Q: The target is a hemerythrin domain-containing protein from Caulobacter sp. S6.

Target sequence: MFTAKKVCLALAAVVATAAGGMARAEAGPHEIPQSIAVEHAETLERLSALAKHKGPVGIEARKAVDLFRRHIAREEEYILPPLTLLPVLADGKVTPDMAWAVKMTDRVKADRELIFEEHTRVTDAMNALRVAGLKAHDKQAVEFAEAAATDSLNDIELMEPTVVMIGDYLHAKLPAQ

Starting minibinder: MSEEEEDKQIEEAREYAGYLGKFVGNIMKEIDDDDDDDDDSDPKKILEQILFALIVFYYKLLSLLFRRLFRRKKRK

Predicted complex (target, then binder):
Amino acid sequence: MFTAKKVCLALAAVVATAAGGMARAEAGPHEIPQSIAVEHAETLERLSALAKHKGPVGIEARKAVDLFRRHIAREEEYILPPLTLLPVLADGKVTPDMAWAVKMTDRVKADRELIFEEHTRVTDAMNALRVAGLKAHDKQAVEFAEAAATDSLNDIELMEPTVVMIGDYLHAKLPAQ
Amino acid sequence: MSEEEEDKQIEEAREYAGYLGKFVGNIMKEIDDDDDDDDDSDPKKILEQILFALIVFYYKLLSLLFRRLFRRKKRK
Repeated sequence: MFTAKKVCLALAAVVATAAGGMARAEAGPHEIPQSIAVEHAETLERLSALAKHKGPVGIEARKAVDLFRRHIAREEEYILPPLTLLPVLADGKVTPDMAWAVKMTDRVKADRELIFEEHTRVTDAMNALRVAGLKAHDKQAVEFAEAAATDSLNDIELMEPTVVMIGDYLHAKLPAQ
Repeated sequence: MSEEEEDKQIEEAREYAGYLGKFVGNIMKEIDDDDDDDDDSDPKKILEQILFALIVFYYKLLSLLFRRLFRRKKRK
């Protein structure tokens, strides 16, 4: 029978064994995970293409472009860069030059309500695009909008708690300055 | 998105999942080794946050694997 602590250790071990061995982009205050950068750029490109269309799909896509562009700019500025420390933190290394990540994660915690509202607005805009796509019988617009709304929810449920956890860990390890 | 680009994104996600798991494991070992006499600190709060993060991350990983396994022919 497992205690709660033993269950958590078992889950962490399962996740750790799923790791691949590829080298990754460097850590830093101006770096973000490449897969997320590609996803942001591709989503923005597809939204921008839809935004050029006439009719309800184009109308809703134009609204979504503005919301999404602003939101990903925030993510790339101070939400995503702390994630680049995960390879180094996985090795158990904490150094004083990681203080930039403490500043960013403190900002994420301070802006938590704003960030949640931005995700909500993006999700709502993608659902409005989905509805417009359904009415126009635009299967590709519907499929895209559904995926984008799901990605916004996954950011809230996975990415941002991870960023906060990194910040809490660094606070515990680095001197208060 | 091409199949090659999608495979690279899935592989990076797997790598970061692994890094996260190892990081969480390191934290949990440190909490277990840090034997404070008083439970007035917030070790339970930290453990609950780790547990929530692992559960949410596990759902994300399963979602990615199911998406790959029951692959929809998106834009092929």

All structures and binding effects discussed here are predicted, not measured. With the starting binder as the reference, what do the mutations K22R, A53G and F57Y do?

A: Predicted affinity is about the same, so the reference stays. Binder R22 keeps lysine's contact with target A90 and its salt bridge to D91, and also reaches target A16. In binder helix 2, the ring at 57 trades target V15 for L158, while G53 only grazes the target.

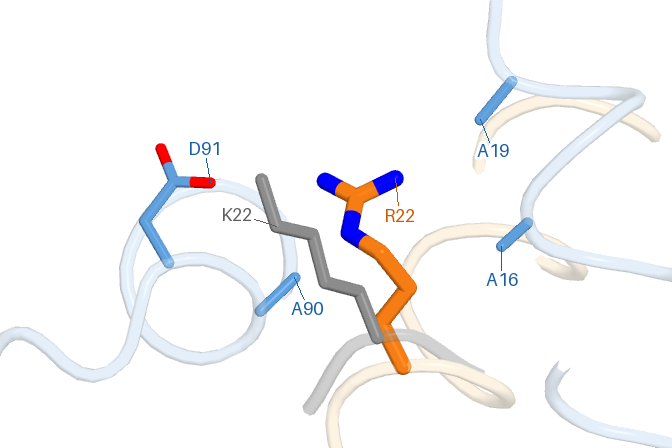
K22R beside target A16, A90 and D91, with the old side chain gray, the new one orange and target residues blue. Each close-up shows one of several predicted models, with close polar atoms joined by dashes; the text follows the consensus of the predictions, so the two can differ.

Q: What about Q9L with V56K?

A: This mutant is predicted to bind more tightly and becomes the reference. In binder helix 1, L9 gives up a hydrogen bond to the backbone of target S35 but lies against Q34, S35 and V38. Binder V56 rests on target E157 and L158, whereas lysine forms a salt bridge with E157. The pose shifts, bringing binder L47 to target M165 and binder I50 to target P161. Broader packing and charge pairing may both contribute.

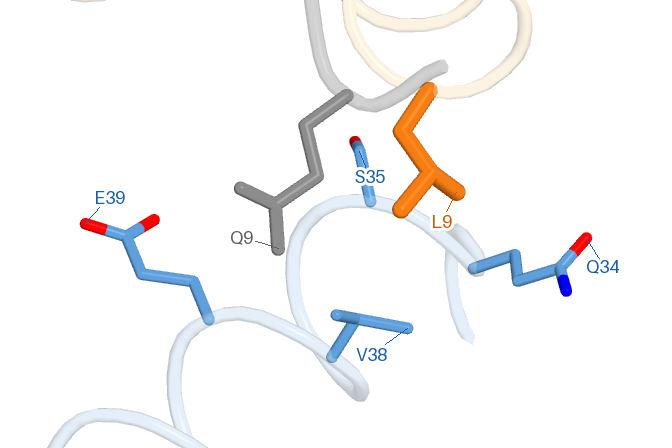
Q9L with target Q34, S35 and V38.

Q: And L20T with A53G?

A: The predicted effect is positive, and both mutations are carried forward. Binder L20 presses against target L86, L158 and T162, and binder A53 against target E157 and L158; the smaller replacements only brush them. Binder I46 gains target P161 and M165, and binder I50 gains target T162, though binder V24 loses M165. Less bulk may let helix 2 settle more snugly.

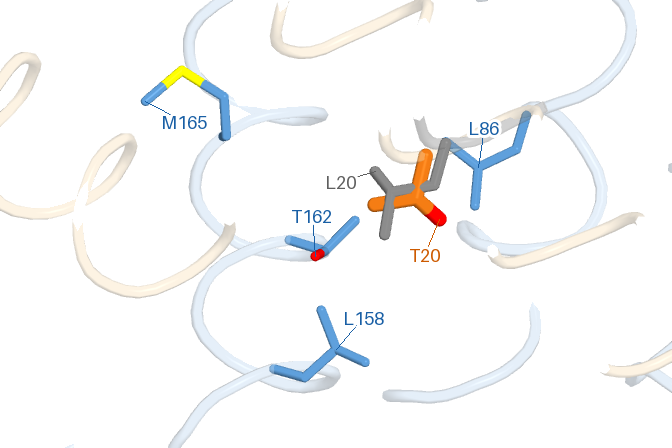
L20T among target L86, L158, T162 and M165.

Q: How does a mutant with G21L, K22P and L47A fare?

A: It shows a large predicted loss and is set aside. Binder P22 loses the salt bridge to target D91, binder A47 scarcely reaches target M165, and position 21 still has no steady partner. The pose also shifts. Proline lacks the backbone hydrogen that helps hold a helix together, making it a plausible cause, though it is not tested alone.

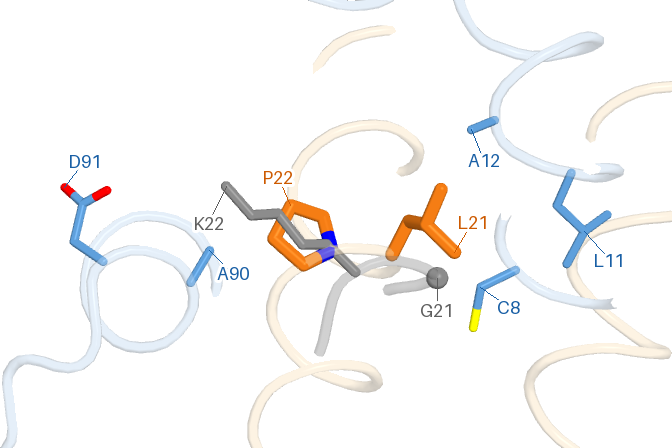
K22P and G21L with target C8, A12, A90 and D91.

Q: What happens with Y19D and K60Y?

A: Predicted binding hardly changes, and the reference stands. Binder D19 loses target M22, keeps L86, P87 and A90, and forms a salt bridge with target R24, as does binder E15. Meanwhile, the bridges from binder 60 to target D151 and from binder K22 to target D91 disappear. These changes may cancel out.

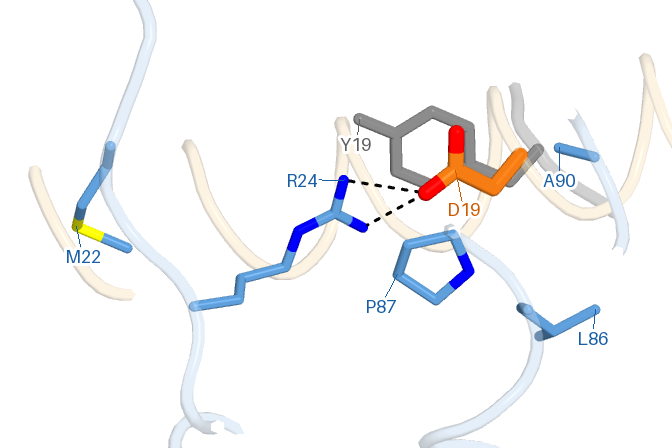
Y19D with target M22, R24, L86, P87 and A90.

Q: What comes of Y16W, I46T and L54F?

A: Predicted affinity decreases sharply, so none is kept. In the reference, binder Y16 sits against target P33, L86 and P87, binder I46 against target P161 and M165, and binder L54 against target L158. The mutant cannot be placed reliably, so its contacts are unknown. Larger rings might crowd the interface, and threonine offers less nonpolar surface.

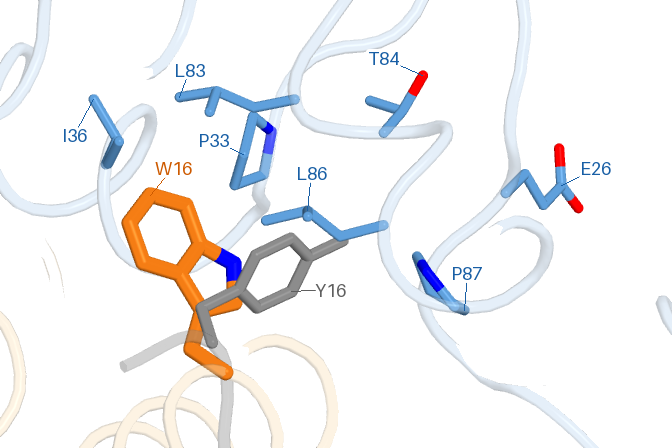
Y16W with target P33, L83, L86 and P87.

Q: How about E12W and Q49W?

A: This is a much poorer predicted binder, and the reference is unchanged. Binder E12 hydrogen-bonds to the backbone of target Q34 and S35 and to the S35 side chain, while binder Q49 only skims target E157 and P161. Tryptophan cannot accept hydrogen bonds as glutamate does, but without a trustworthy model of the complex that explanation is tentative.

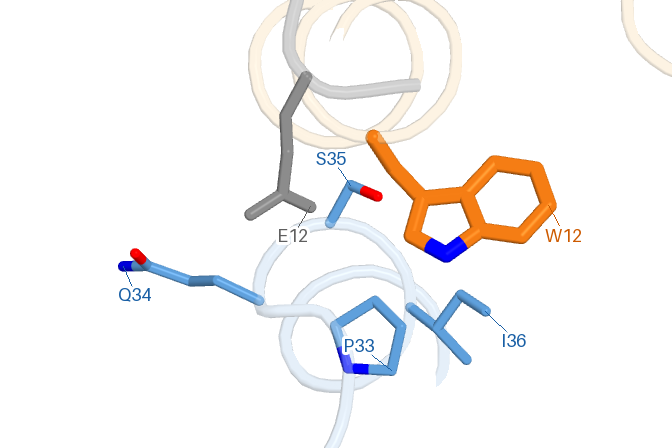
E12W, laid onto the reference pose, with target P33, Q34 and S35.

Q: What do E12L, E30D and F57M do together?

A: The predicted effect is strongly negative, and they are dropped. Binder L12 still touches target Q34 and S35 but makes no hydrogen bonds to them. The shorter binder D30 loses the salt bridge to target K173, while binder M57 keeps phenylalanine's contact with target L158. The missing polar interactions are likely culprits, though helix 1 also loses some packing on target Q34 and A90.

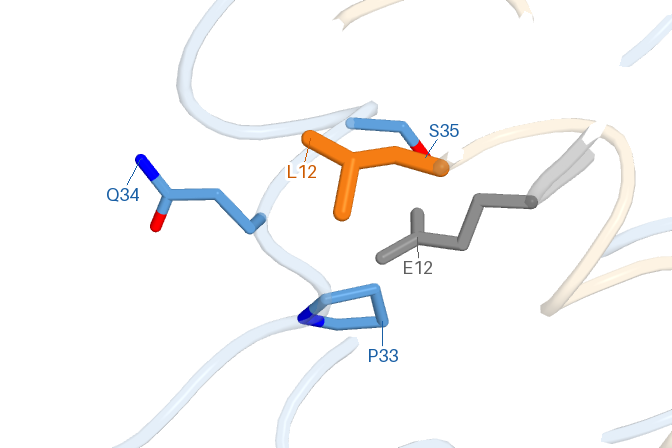
E12L beside target P33, Q34 and S35.

Q: And I46Q with L47A?

A: The predicted effect is roughly neutral, so the reference remains. Binder Q46 stays against target M165 and exchanges packing on P161 for a hydrogen bond to its backbone. Binder A47 largely lets go of M165. The new bond may offset that, and the result suggests L47A alone does not explain the earlier loss with G21L and K22P.

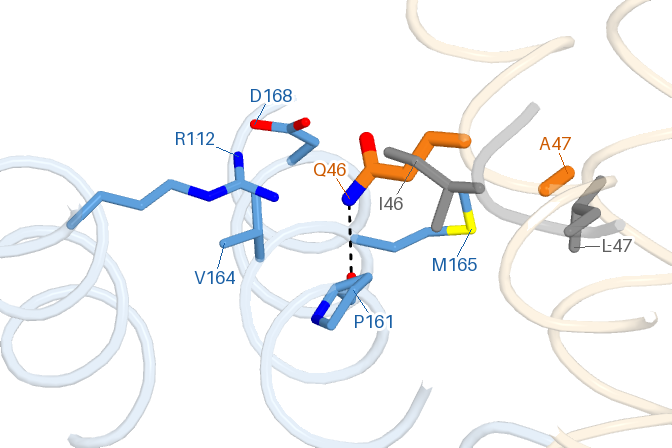
I46Q and L47A with target P161, V164 and M165.

Q: What if Y19D comes with I31L and R72V?

A: Predicted affinity stays about level, and nothing is carried forward. Binder D19 again exchanges target M22 for a salt bridge to R24. Binder positions 31 and 72 have no stable contact before or after. Position 19 appears to tolerate losing its ring, at least when a charge pair takes its place.

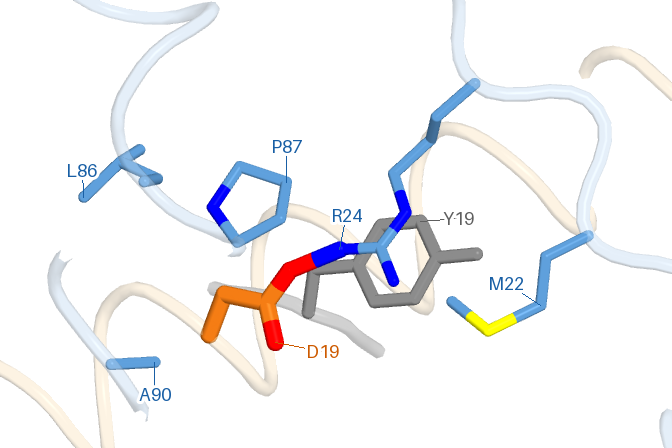
Y19D near target M22, R24, L86 and P87.

Q: What is the effect of E15D and L51E?

A: There is no clear predicted gain or loss, so the reference holds. Binder position 15 loses its contact with target M22, and position 51 its contact with target V7. Neither finds a new partner, which suggests those contacts contribute little.

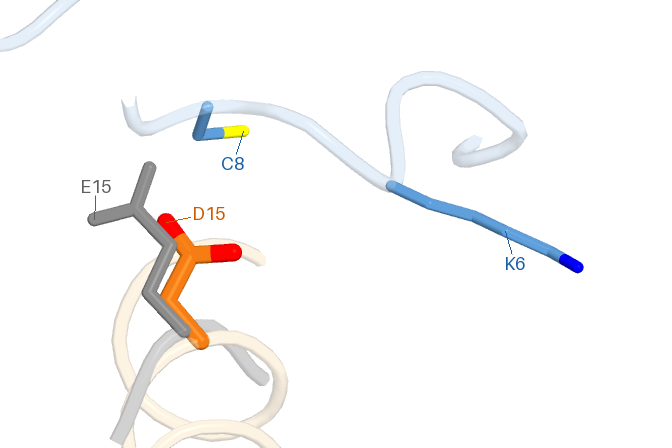
E15D, with the old binder laid onto the new pose, and target K6 and C8.

Q: How do K22I, F23L and N26I turn out?

A: Predicted affinity increases, making this mutant the reference. Binder I22 keeps target A90 but gives up the D91 salt bridge. Binder L23 retains target L89, M165 and Y169 while releasing L86 and I166. Binder I26 replaces a hydrogen bond to the backbone of target A90 with packing on A90 and Y169. As the pose shifts, target M165 gains binder V24 and loses binder I46. Branched nonpolar side chains seem to suit this largely hydrophobic patch, though no single mutation can take the credit.

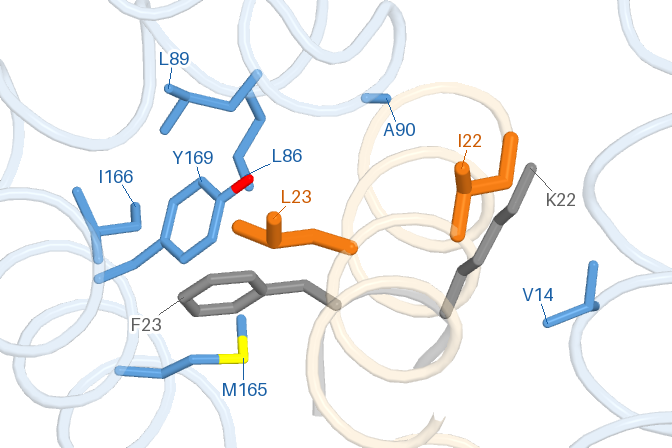
F23L and K22I with target L86, L89, A90, M165 and Y169.

Q: What about E12Q with L23F?

A: The mutant is predicted to bind far more weakly and is not kept. Binder Q12 holds the hydrogen bond to the backbone of target S35 but loses those to the Q34 backbone and S35 side chain. Binder F23 regains target L86 and I166, while binder V24 loses target M165. Glutamine replaces one accepting oxygen with a donor group, which may suit this site poorly, but F23 could share the blame.

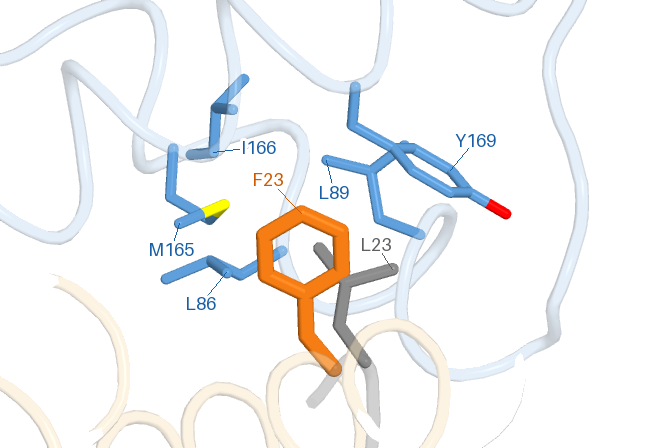
L23F among target L86, L89, M165, I166 and Y169.

Q: What follows from I50Y and L51F?

A: A large predicted loss, which leaves the reference in place. Binder Y50 keeps target P161 and M165 and adds a hydrogen bond to D168, but loses T162. Binder position 51 has no lasting contact either way. The pose shifts, separating binder T20 from target T162 and binder L47 from target M165. Tyrosine may be too bulky to preserve the surrounding fit.

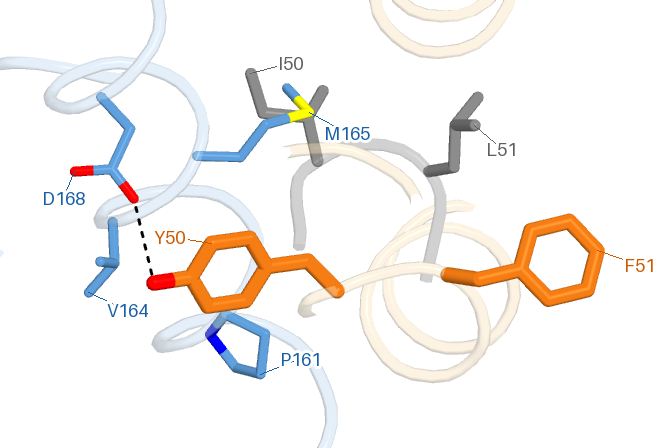
I50Y and L51F, with the old binder laid onto the new pose, and target P161, M165 and D168.

Q: And Y16F with Q49F?

A: Predicted affinity decreases, so neither is adopted. Without its hydroxyl, binder residue 16 keeps target L86 but leaves P33 and P87 for L83. Binder F49 packs against target E157 and P161, where glutamine only grazes P161. That added packing may not make up for reseating the ring at 16, though the two effects are not separated.

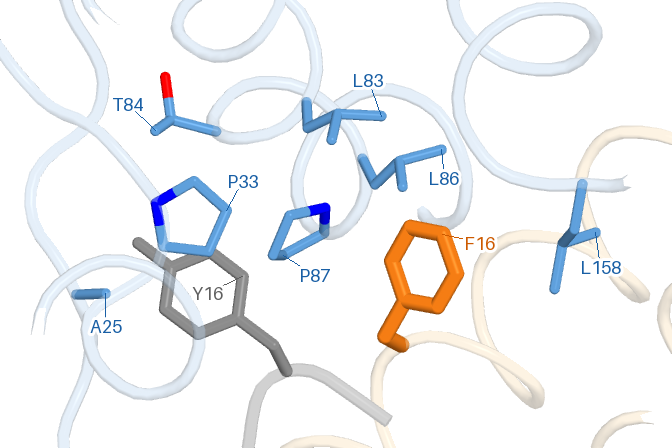
Y16F with target P33, L83, L86 and P87.

Q: How does I22R with L23F compare?

A: It is a poorer predicted binder, and the reference stays. Binder R22 keeps target A90 and restores the D91 salt bridge, and binder F23 again adds target L86 and I166. The pose shifts, and the added contacts do not explain the loss. Both mutants that restore F23 fare worse, which hints that leucine fits better in this setting.

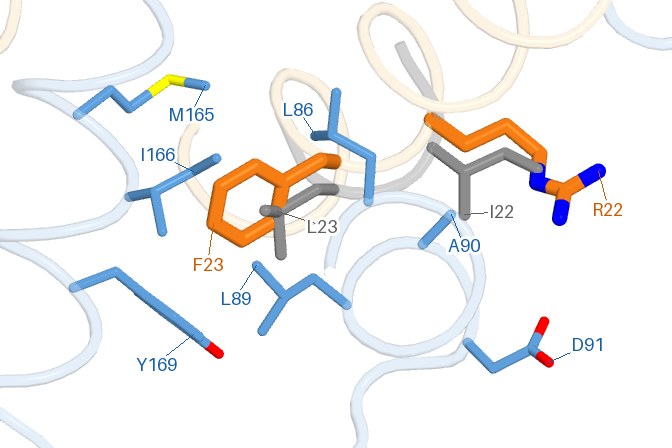
L23F and I22R with target L86, A90, D91, I166 and Y169.

Q: What do Y19F and Y58V do?

A: They bring a large predicted loss, and the reference holds. Binder Y19 lies against target M22, L86, P87 and A90, and binder Y58, on helix 2, against target A16. The mutant has no reliable placement, so its contacts cannot explain the result. Since aspartate is tolerated at 19, that position may need a polar group, which phenylalanine lacks; alternatively, valine may be too small to stand in for the ring at 58.

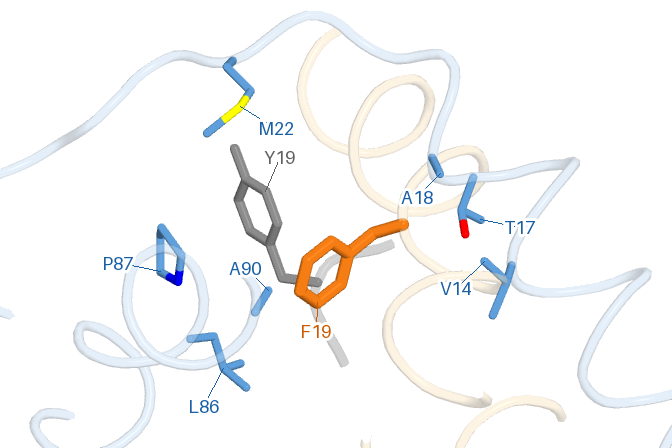
Y19F, laid onto the reference pose, with target M22, L86, P87 and A90.

Q: Which design is best overall?

A: The one carrying Q9L, L20T, K22I, F23L, N26I, A53G and V56K. It is a far better predicted binder than the start, with a confidently modelled interface.

Final sequence: MSEEEEDKLIEEAREYAGYTGILVGIIMKEIDDDDDDDDDSDPKKILEQILFGLIKFYYKLLSLLFRRLFRRKKRK

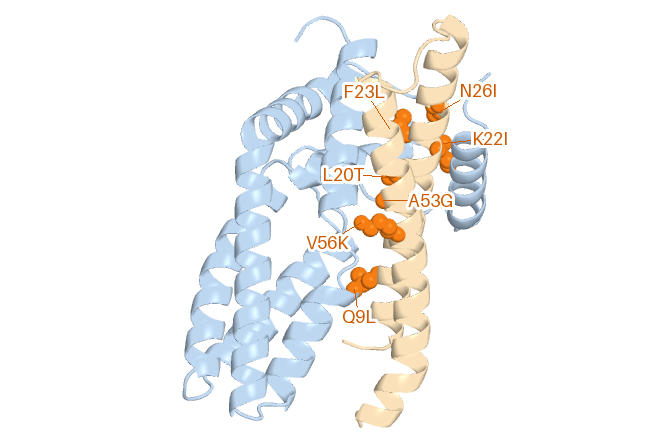
The final complex, with the target pale blue, the binder pale orange and side chains that differ from the start as orange spheres.

Q: What does this target want from a binder?

A: Since the mutations come in groups, preferences at single positions are inferences. On binder helix 1, the predictions favor glutamate at 12 to hydrogen-bond with target Q34 and S35, leucine nearby at 9, and tyrosine at 16 against target P33, L86 and P87. They also favor a modest threonine at binder 20, and branched nonpolar residues at 22, 23 and 26 over the target patch of L89, A90, M165 and Y169. Binder E30 seems worth keeping to reach target K173.

On binder helix 2, they favor isoleucine at 50 against target P161, T162 and M165, little bulk at 53, and lysine at 56 opposite target E157. Binder positions 15, 19, 46 and 47 tolerate some change.

The predictions argue against replacing binder E12 or Y16, putting proline within helix 1, placing aromatic rings at 23 or 50, or combining Y19F with Y58V. An extra salt bridge or hydrogen bond does not guarantee a predicted gain, and the fit across the hydrophobic patch appears to matter more.